# Side-chain variants of an antibody Fv against 5-hydroxyisourate hydrolase

A loop tyrosine near the C-terminus was the most distinctive residue of the site examined on 5-hydroxyisourate hydrolase, a surface that also included leucines and histidines. All structures and effects described here were computed, not measured by experiment.

Target sequence: MSATLSSHILDTHLGKPAADVAVTLHRVQDNGVATLLAHGTTNSDGRVTPDAWQFDTAIDSTERQLNIGRYTVTFDTQSYFDAQQLTAFYPQVVIDFVVNDASHYHVPLLLSAHGYSTYRGS

Starting Fv: VH: QVQLVQSGAEVKKPGASVKVSCKASGYTFTDFFIHWVRQAPGQGLEWMGYILPLFNIIKYNEKFKGKATMTSDTSASTAYMELSSLRSDDTAVYYCARSELFEMFRFDYWGQGTTVTVSS VL: DIVMTQSPSTLSASVGDRVTITCKASQSIEKKVAWYQQKPGKAPKLLISDASTLQSGVPSRFSGSGSGTEFTLTISSLQPDDFATYFCQQDYILPTTFGQGTKLEIK

Predicted complex (target, then binder):
């Protein structure tokens, strides 16, 4: 059994979900090497649901899941701010986290032009 | 059950200030927005701003910047709004309202309202 | 700011009537409309979100529709408890704004 992952992005400047934000998920090996595992895009509600991740087809099919390990999720905030004609002080946001069981993980992002926050959701 | 209980009615003179409280119960206070909405006599509803206590994120409607100051006390599960330099046109009912993080403007629970009367 | 314009301002109706209240946004707001009911001396109560989603505990005689710039609240068979003031709200972008209200009065 493997873990599941979801994410949300709320734009606290505009007061709405951040749709169409590209998100990538990397597995970080013990030696520090990061390998692309999956990618997703936030929907109209600002979500990447667990079933929305598109796993990299270059990876062996038995490894296309969230096993116990270390991961990063990277949000392409540069493109998001460019689409609004805003200066991107945060061209990307990288959240480093650990999966240590087969539970559900929720890694949300509260985003504005001048700050961001994350927390462990449920 | 979710409740928002506001402080009682206030009568003030012009130039004074007032601090309205909104005590929350029945949910995890820090994880939800608290909004302030005013309703002048015989008029509609006007959004004043929000606070998210979890990260102390505060946003004011530009119309009320400098007039309203929003704070919270997480140990008391209470949000506050202070109005300064009161004028007669600040006479209104002031509501607090809750929303979920990703349903930011769906005000699912409201306080009972606090009437602030400013008279000379 | 997005202006929300309600019509009519006042509506007189009898118990059992079908009533419709209209709200127009000054720009497209997709389906990001909520409707509230307010009785005198009381806080507003959320009825509908996302243009058509009925909130828990709200009677099925209430319905909402619309997308883009025009939205409606319909009460299919008016009951005595429904005489109140109704507000639409856009929840598309800051600052959230409300319509001026529609007072539904007994005829």
């Amino acid at each position: 059994m493997s873990a599941t992952l979801s994410s949300h992005i709320l734009d606290t400047h505009l007061g709405k979900p951040a749709a169409d934000v590209a998100v990538t998920l990397h597995r970080v090996q013990d030696n520090g090497v990061a390998t692309l595992l999956a990618h997703g895009t936030t929907n109209s509600d600002g979500r990447v649901t667990p079933d929305a991740w598109q796993f990299d087809t270059a990876i062996d099919s038995t490894e296309r899941q969230l096993n116990i390990g270390r991961y990063t999720v990277t949000f392409d905030t540069q493109s998001y701010f460019d689409a609004q004609q805003l200066t991107a002080f945060y061209p990307q946001v990288v959240i480093d986290f650990v999966v240590n069981d087969a539970s559900h993980y929720h890694v949300p992002l509260l985003l504005s032009a001048h700050g961001y926050s994350t927390y462990r959701g449920s | 059950q979710v409740q928002l209980v506001q402080s009682g009615a206030e009568v003030k003179k012009p130039g004074a200030s007032v601090k309205v409280s909104c005590k929350a119960s029945g949910y995890t206070f820090t994880d939800f927005f608290i909004h302030w909405v005013r309703q002048a006599p015989g008029q509609g509803l006007e959004w004043m701003g929000y606070i998210l206590p979890l990260f102390n994120i505060i946003k004011y409607n530009e119309k009320f910047k400098g007039k309203a100051t929003m704070t919270s006390d997480t140990s008391a599960s209470t949000a506050y709004m202070e109005l300064s330099s009161l004028r007669s046109d600040d006479t209104a009912v002031y509501y607090c309202a809750r929303s979920e993080l990703f349903e930011m403007f769906r005000f699912d629970y409201w306080g009972q309202g606090t009437t602030v009367t400013v008279s000379s | 700011d997005i202006v929300m314009t309600q019509s009519p301002s006042t509506l007189s109706a009898s118990v059992g009537d079908r009533v419709t209240i209209t709200c127009k946004a000054s720009q497209s707001i997709e389906k990001k409309v909520a409707w509230y009911q307010q009785k005198p001396g009381k806080a507003p109560k959320l009825l509908i979100s996302d243009a058509s989603t009925l909130q828990s505990g709200v009677p099925s005689r209430f319905s909402g529709s619309g997308s883009g710039t025009e939205f409606t609240l319909t009460i299919s068979s008016l009951q005595p408890d429904d005489f109140a003031t109704y507000f639409c709200q856009q929840d598309y972008i800051l600052p959230t704004t409300f319509g001026q209200g529609t007072k539904l009065e007994i005829k």

Each step edited the working design, meaning the best variant so far. Binder residues are marked VH or VL, and numbering runs sequentially along each chain.

## Step 1: VH L54M

VH Leu54 in CDR-H2 was changed to methionine; its original contacts were unknown because the starting Fv could not be placed reliably. Predicted binding after the edit was improved, and it was carried forward. VH Met54 lay against target Tyr119, probably because a flexible thioether adapts well to an aromatic ring.

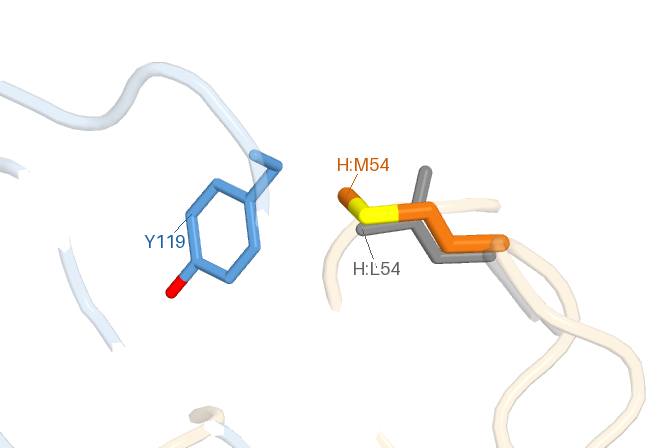
VH L54M beside target Tyr119, with the old side chain in gray, the new one in orange and the target in blue. The close-ups each come from a single predicted structure, whose polar contacts are dashed; the discussion ignores those that don't recur across predictions.

## Step 2: VH F55L

VH Phe55 in CDR-H2, which contacted target Leu110, Ser117 and Tyr119, was replaced by leucine. The edit greatly weakened the modelled interaction and was discarded. No dependable binding geometry remained, suggesting that leucine could not cover this patch as the broad ring had.

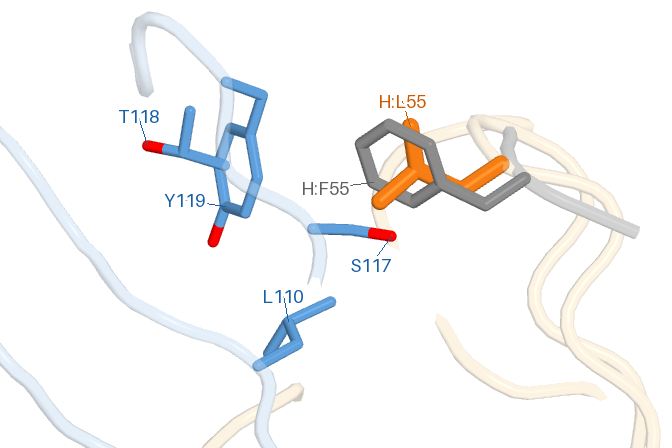
VH F55L with target Leu110, Ser117, Thr118 and Tyr119.

## Step 3: VH F102Y

VH Phe102 in CDR-H3 rested on target His8, Ile9, Leu10 and Pro108. Tyrosine was examined here, and the prediction was reduced binding, so phenylalanine stayed. The variant could not be positioned with confidence; the added hydroxyl may have been costly to bury against this largely nonpolar surface.

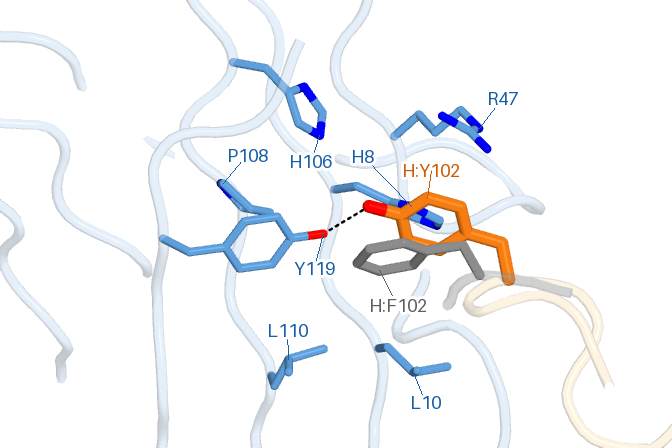
VH F102Y among target residues including His8, Leu10 and Pro108.

## Step 4: VH F102M

The same VH Phe102, seated on target His8, Ile9, Leu10 and Pro108, was changed to methionine. Introduced into the working design, the edit impaired predicted binding and was dropped. The resulting complex was uncertain. Together with the tyrosine result, this suggested a need for a side chain both flat and nonpolar.

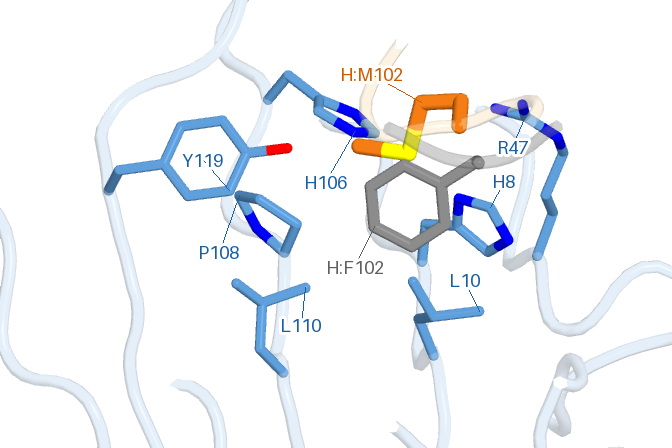
VH F102M among target residues including His8, Leu10 and Pro108.

## Step 5: VH F55V

Valine replaced VH Phe55 over target Leu110, Ser117 and Tyr119. Computed binding after the edit was sharply reduced, and phenylalanine was retained. As with leucine, no reliable placement emerged, consistent with smaller aliphatic groups leaving the patch underfilled.

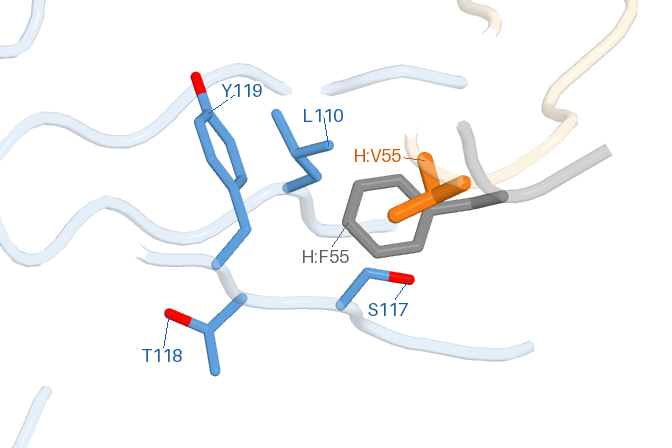
VH F55V with target Leu110, Ser117, Thr118 and Tyr119.

## Step 6: VH L101I

VH Leu101 in CDR-H3, which touched target Leu110 and Tyr119, became isoleucine. The edit strengthened the predicted interaction and joined the working design. VH Ile101 touched only target Tyr119, so added contact did not explain the gain. Branching nearer the backbone may have steadied the loop.

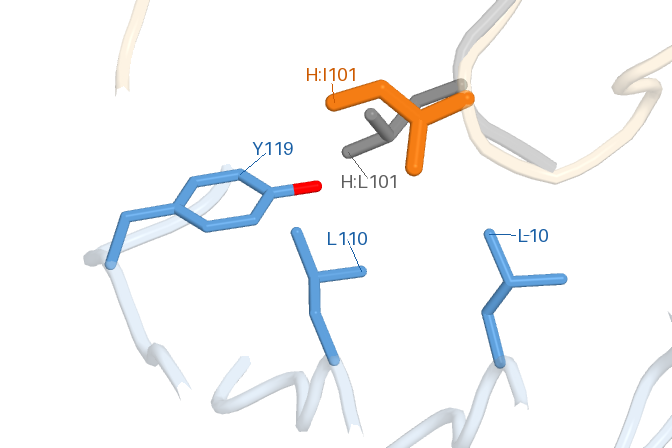
VH L101I with target Leu10, Leu110 and Tyr119.

## Step 7: VH I101F

Phenylalanine was examined in place of VH Ile101, which leaned on target Tyr119. The prediction was a large loss of binding, and isoleucine stayed. The Fv no longer had a well-defined position, possibly because the rigid ring was too bulky for this space.

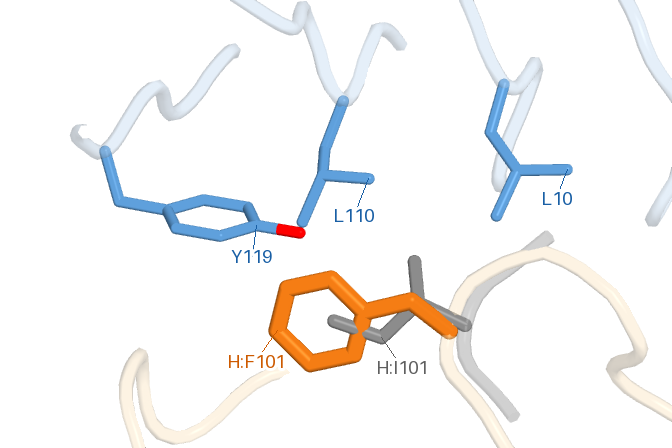
VH I101F with target Leu10, Leu110 and Tyr119.

## Step 8: VH I101R

VH Ile101, still against target Tyr119, was changed to arginine. In the working design, this severely impaired modelled binding and was discarded. No trustworthy contacts could be assigned. A long, charged side chain probably suited the nearby target leucines poorly.

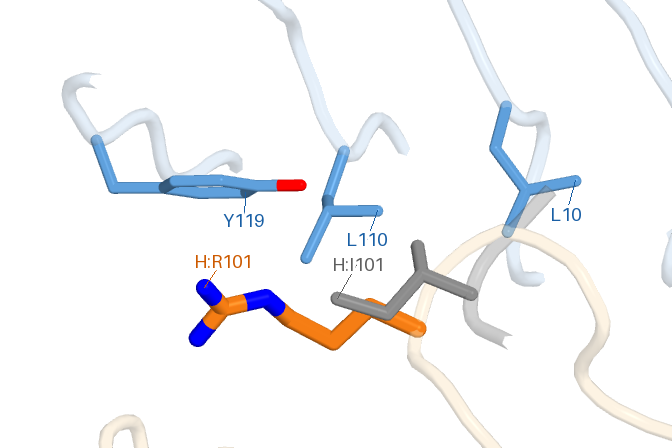
VH I101R with target Leu10, Leu110 and Tyr119.

## Step 9: VL L94N

VL Leu94 in CDR-L3 touched target Leu14 and Gly15 and shared a backbone-to-backbone hydrogen bond with the former. Predicted binding after its replacement by asparagine was essentially unchanged, and leucine was kept. VL Asn94 preserved the interactions with target Leu14, lost Gly15 and hydrogen-bonded to the His13 backbone. The polar gain may have offset the lost packing.

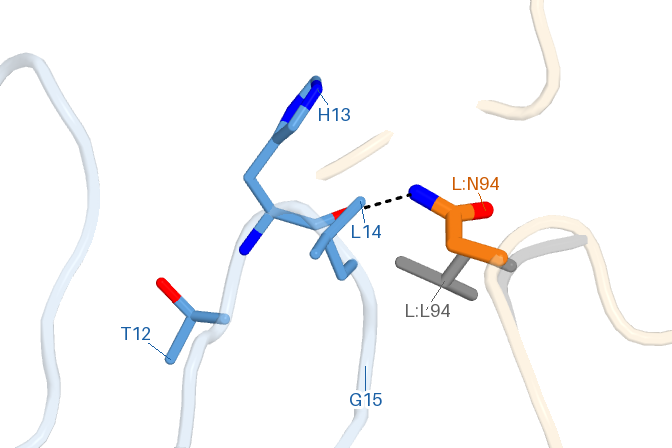
VL L94N with target Thr12, His13, Leu14 and Gly15.

## Step 10: VH I101M

Methionine replaced VH Ile101 at its contact with target Tyr119. The edit weakened the computed interaction and was not adopted. VH Met101 reached target Leu110 as well as Tyr119, VH Phe102 also met target Leu110, and VL Lys32 formed a salt bridge with target Asp45. These gains did not explain the decline, which might have reflected the loss of a compact, β-branched side chain.

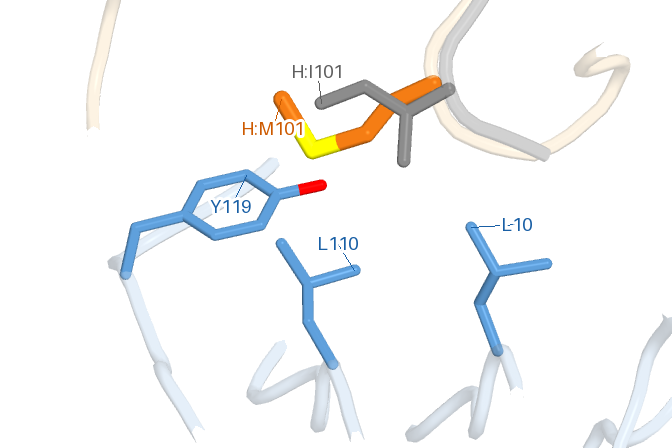
VH I101M with target Leu10, Leu110 and Tyr119.

## Step 11: VH F105L

VH Phe105 in CDR-H3 lay against target Gly15, and leucine was examined in its place. The prediction was much stronger binding, and the edit entered the working design. VH Leu105 only grazed the glycine, but new packing appeared between VH Lys59 and target His13, VH Met104 and target Leu10, and VL Tyr92 and target Lys16. Removing the ring plausibly let the surrounding loops settle closer.

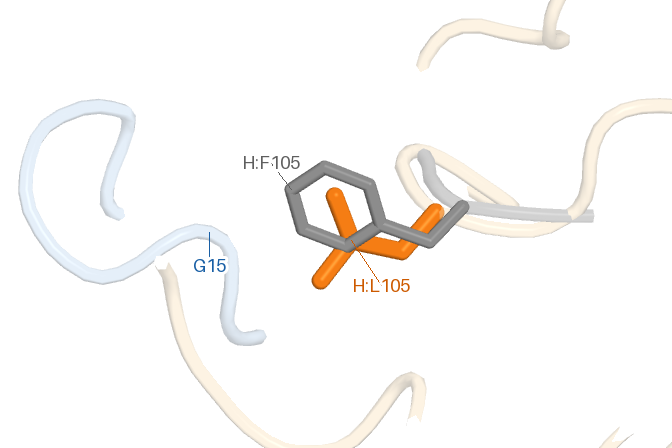
VH F105L beside target Gly15.

## Step 12: VL L94F

VL Leu94, backbone-bonded to target Leu14 and touching both it and Gly15, became phenylalanine. Placed in the working design, the edit greatly impaired predicted binding and was dropped. Local contacts persisted, but VH Lys59 lost its hydrogen bond and packing with target His13. The larger ring may have disturbed that neighbouring part of the interface.

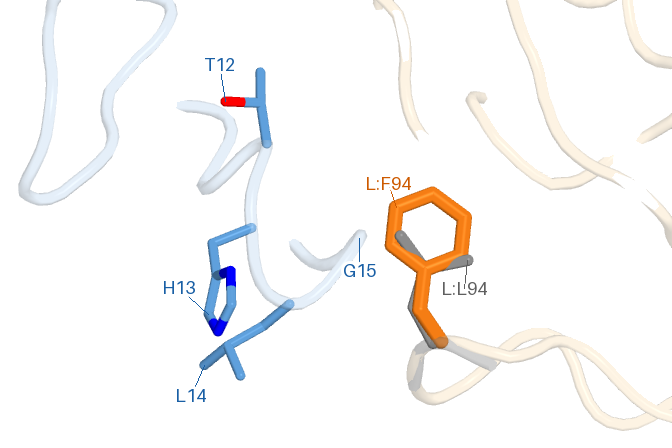
VL L94F with target Thr12, His13, Leu14 and Gly15.

## Step 13: VL L94T

Threonine replaced VL Leu94 against target Leu14 and Gly15. Modelled binding after the edit was reduced, so leucine remained. Like asparagine, VL Thr94 kept the interactions with target Leu14, lost Gly15 and bonded to the His13 backbone; VH Leu105 also gained packing on target Gly15. The contacts did not explain why threonine fared worse than asparagine, although the two were tested in different working designs.

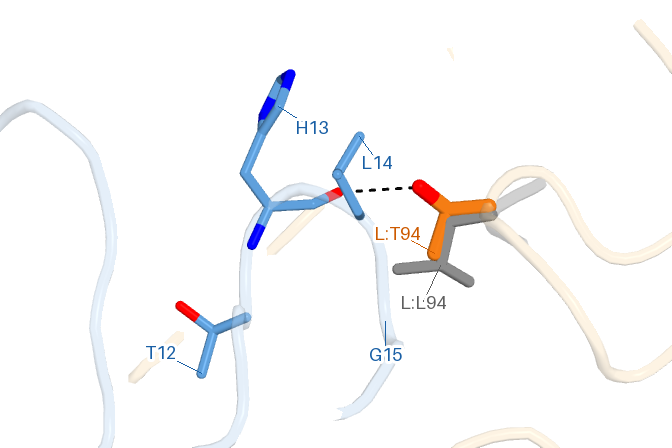
VL L94T with target Thr12, His13, Leu14 and Gly15.

## Step 14: VH D31E

VH Asp31 in CDR-H1, which made no persistent target contact, became glutamate. The edit left the predicted interaction about the same and was not carried forward. VH Glu31 likewise found no steady partner, so lengthening the acidic side chain probably mattered little.

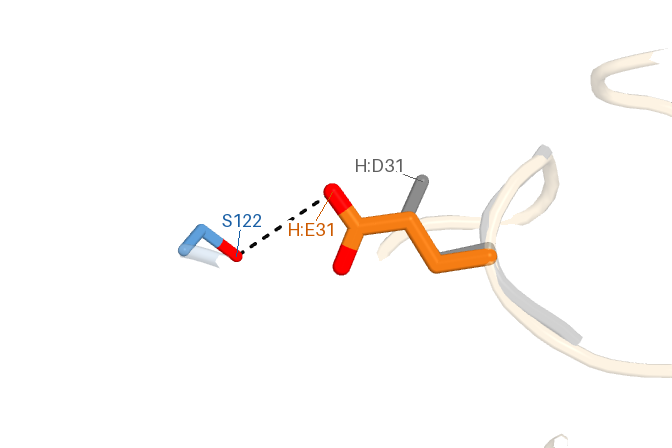
VH D31E with target Ser122.

## Final design: VH L54M+L101I+F105L

The best design combined VH L54M+L101I+F105L with an unedited VL. Its predicted binding was far better than that of the starting Fv, and its interface was modelled with confidence.

Final Fv: VH: QVQLVQSGAEVKKPGASVKVSCKASGYTFTDFFIHWVRQAPGQGLEWMGYILPMFNIIKYNEKFKGKATMTSDTSASTAYMELSSLRSDDTAVYYCARSEIFEMLRFDYWGQGTTVTVSS VL: DIVMTQSPSTLSASVGDRVTITCKASQSIEKKVAWYQQKPGKAPKLLISDASTLQSGVPSRFSGSGSGTEFTLTISSLQPDDFATYFCQQDYILPTTFGQGTKLEIK

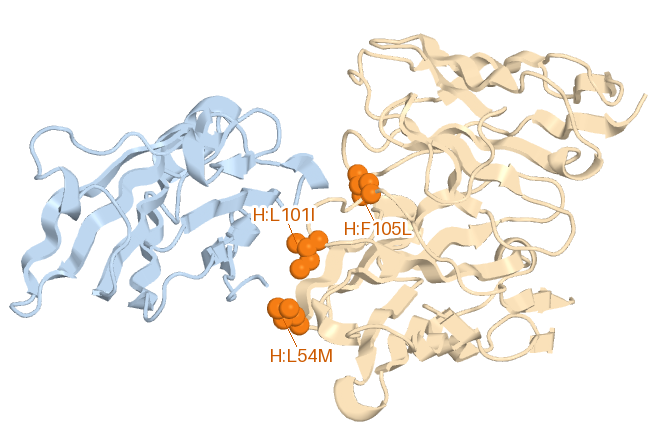
The whole final complex, with the target in pale blue, the binder in pale orange and the side chains differing from the start as orange spheres.

## What the predictions favored

The predictions favored closely fitted hydrophobic side chains. Target Tyr119 was best served by methionine at VH 54, phenylalanine at VH 55 and compact isoleucine at VH 101. The target patch of His8, Ile9, Leu10 and Pro108 preferred phenylalanine at VH 102, with VH Phe33 and VH Met104 also covering target Leu10. Beside target Gly15, leucine suited VH 105 much better than phenylalanine.

Hydrogen bonds lined the adjacent target segment: VH Tyr50 to the Thr12 backbone, VH Lys59 to His13, the VL Leu94 backbone to that of Leu14, and VL Tyr92 to Lys16. VL Ile93 added packing against target Leu14 and Lys16, and VL 94 tolerated asparagine as well as leucine.

The predictions disfavored smaller aliphatic residues at VH 55, tyrosine or methionine at VH 102, long, bulky or charged residues at VH 101, and phenylalanine or threonine at VL 94. Side-chain shape appeared to matter more for predicted binding than simply adding contacts.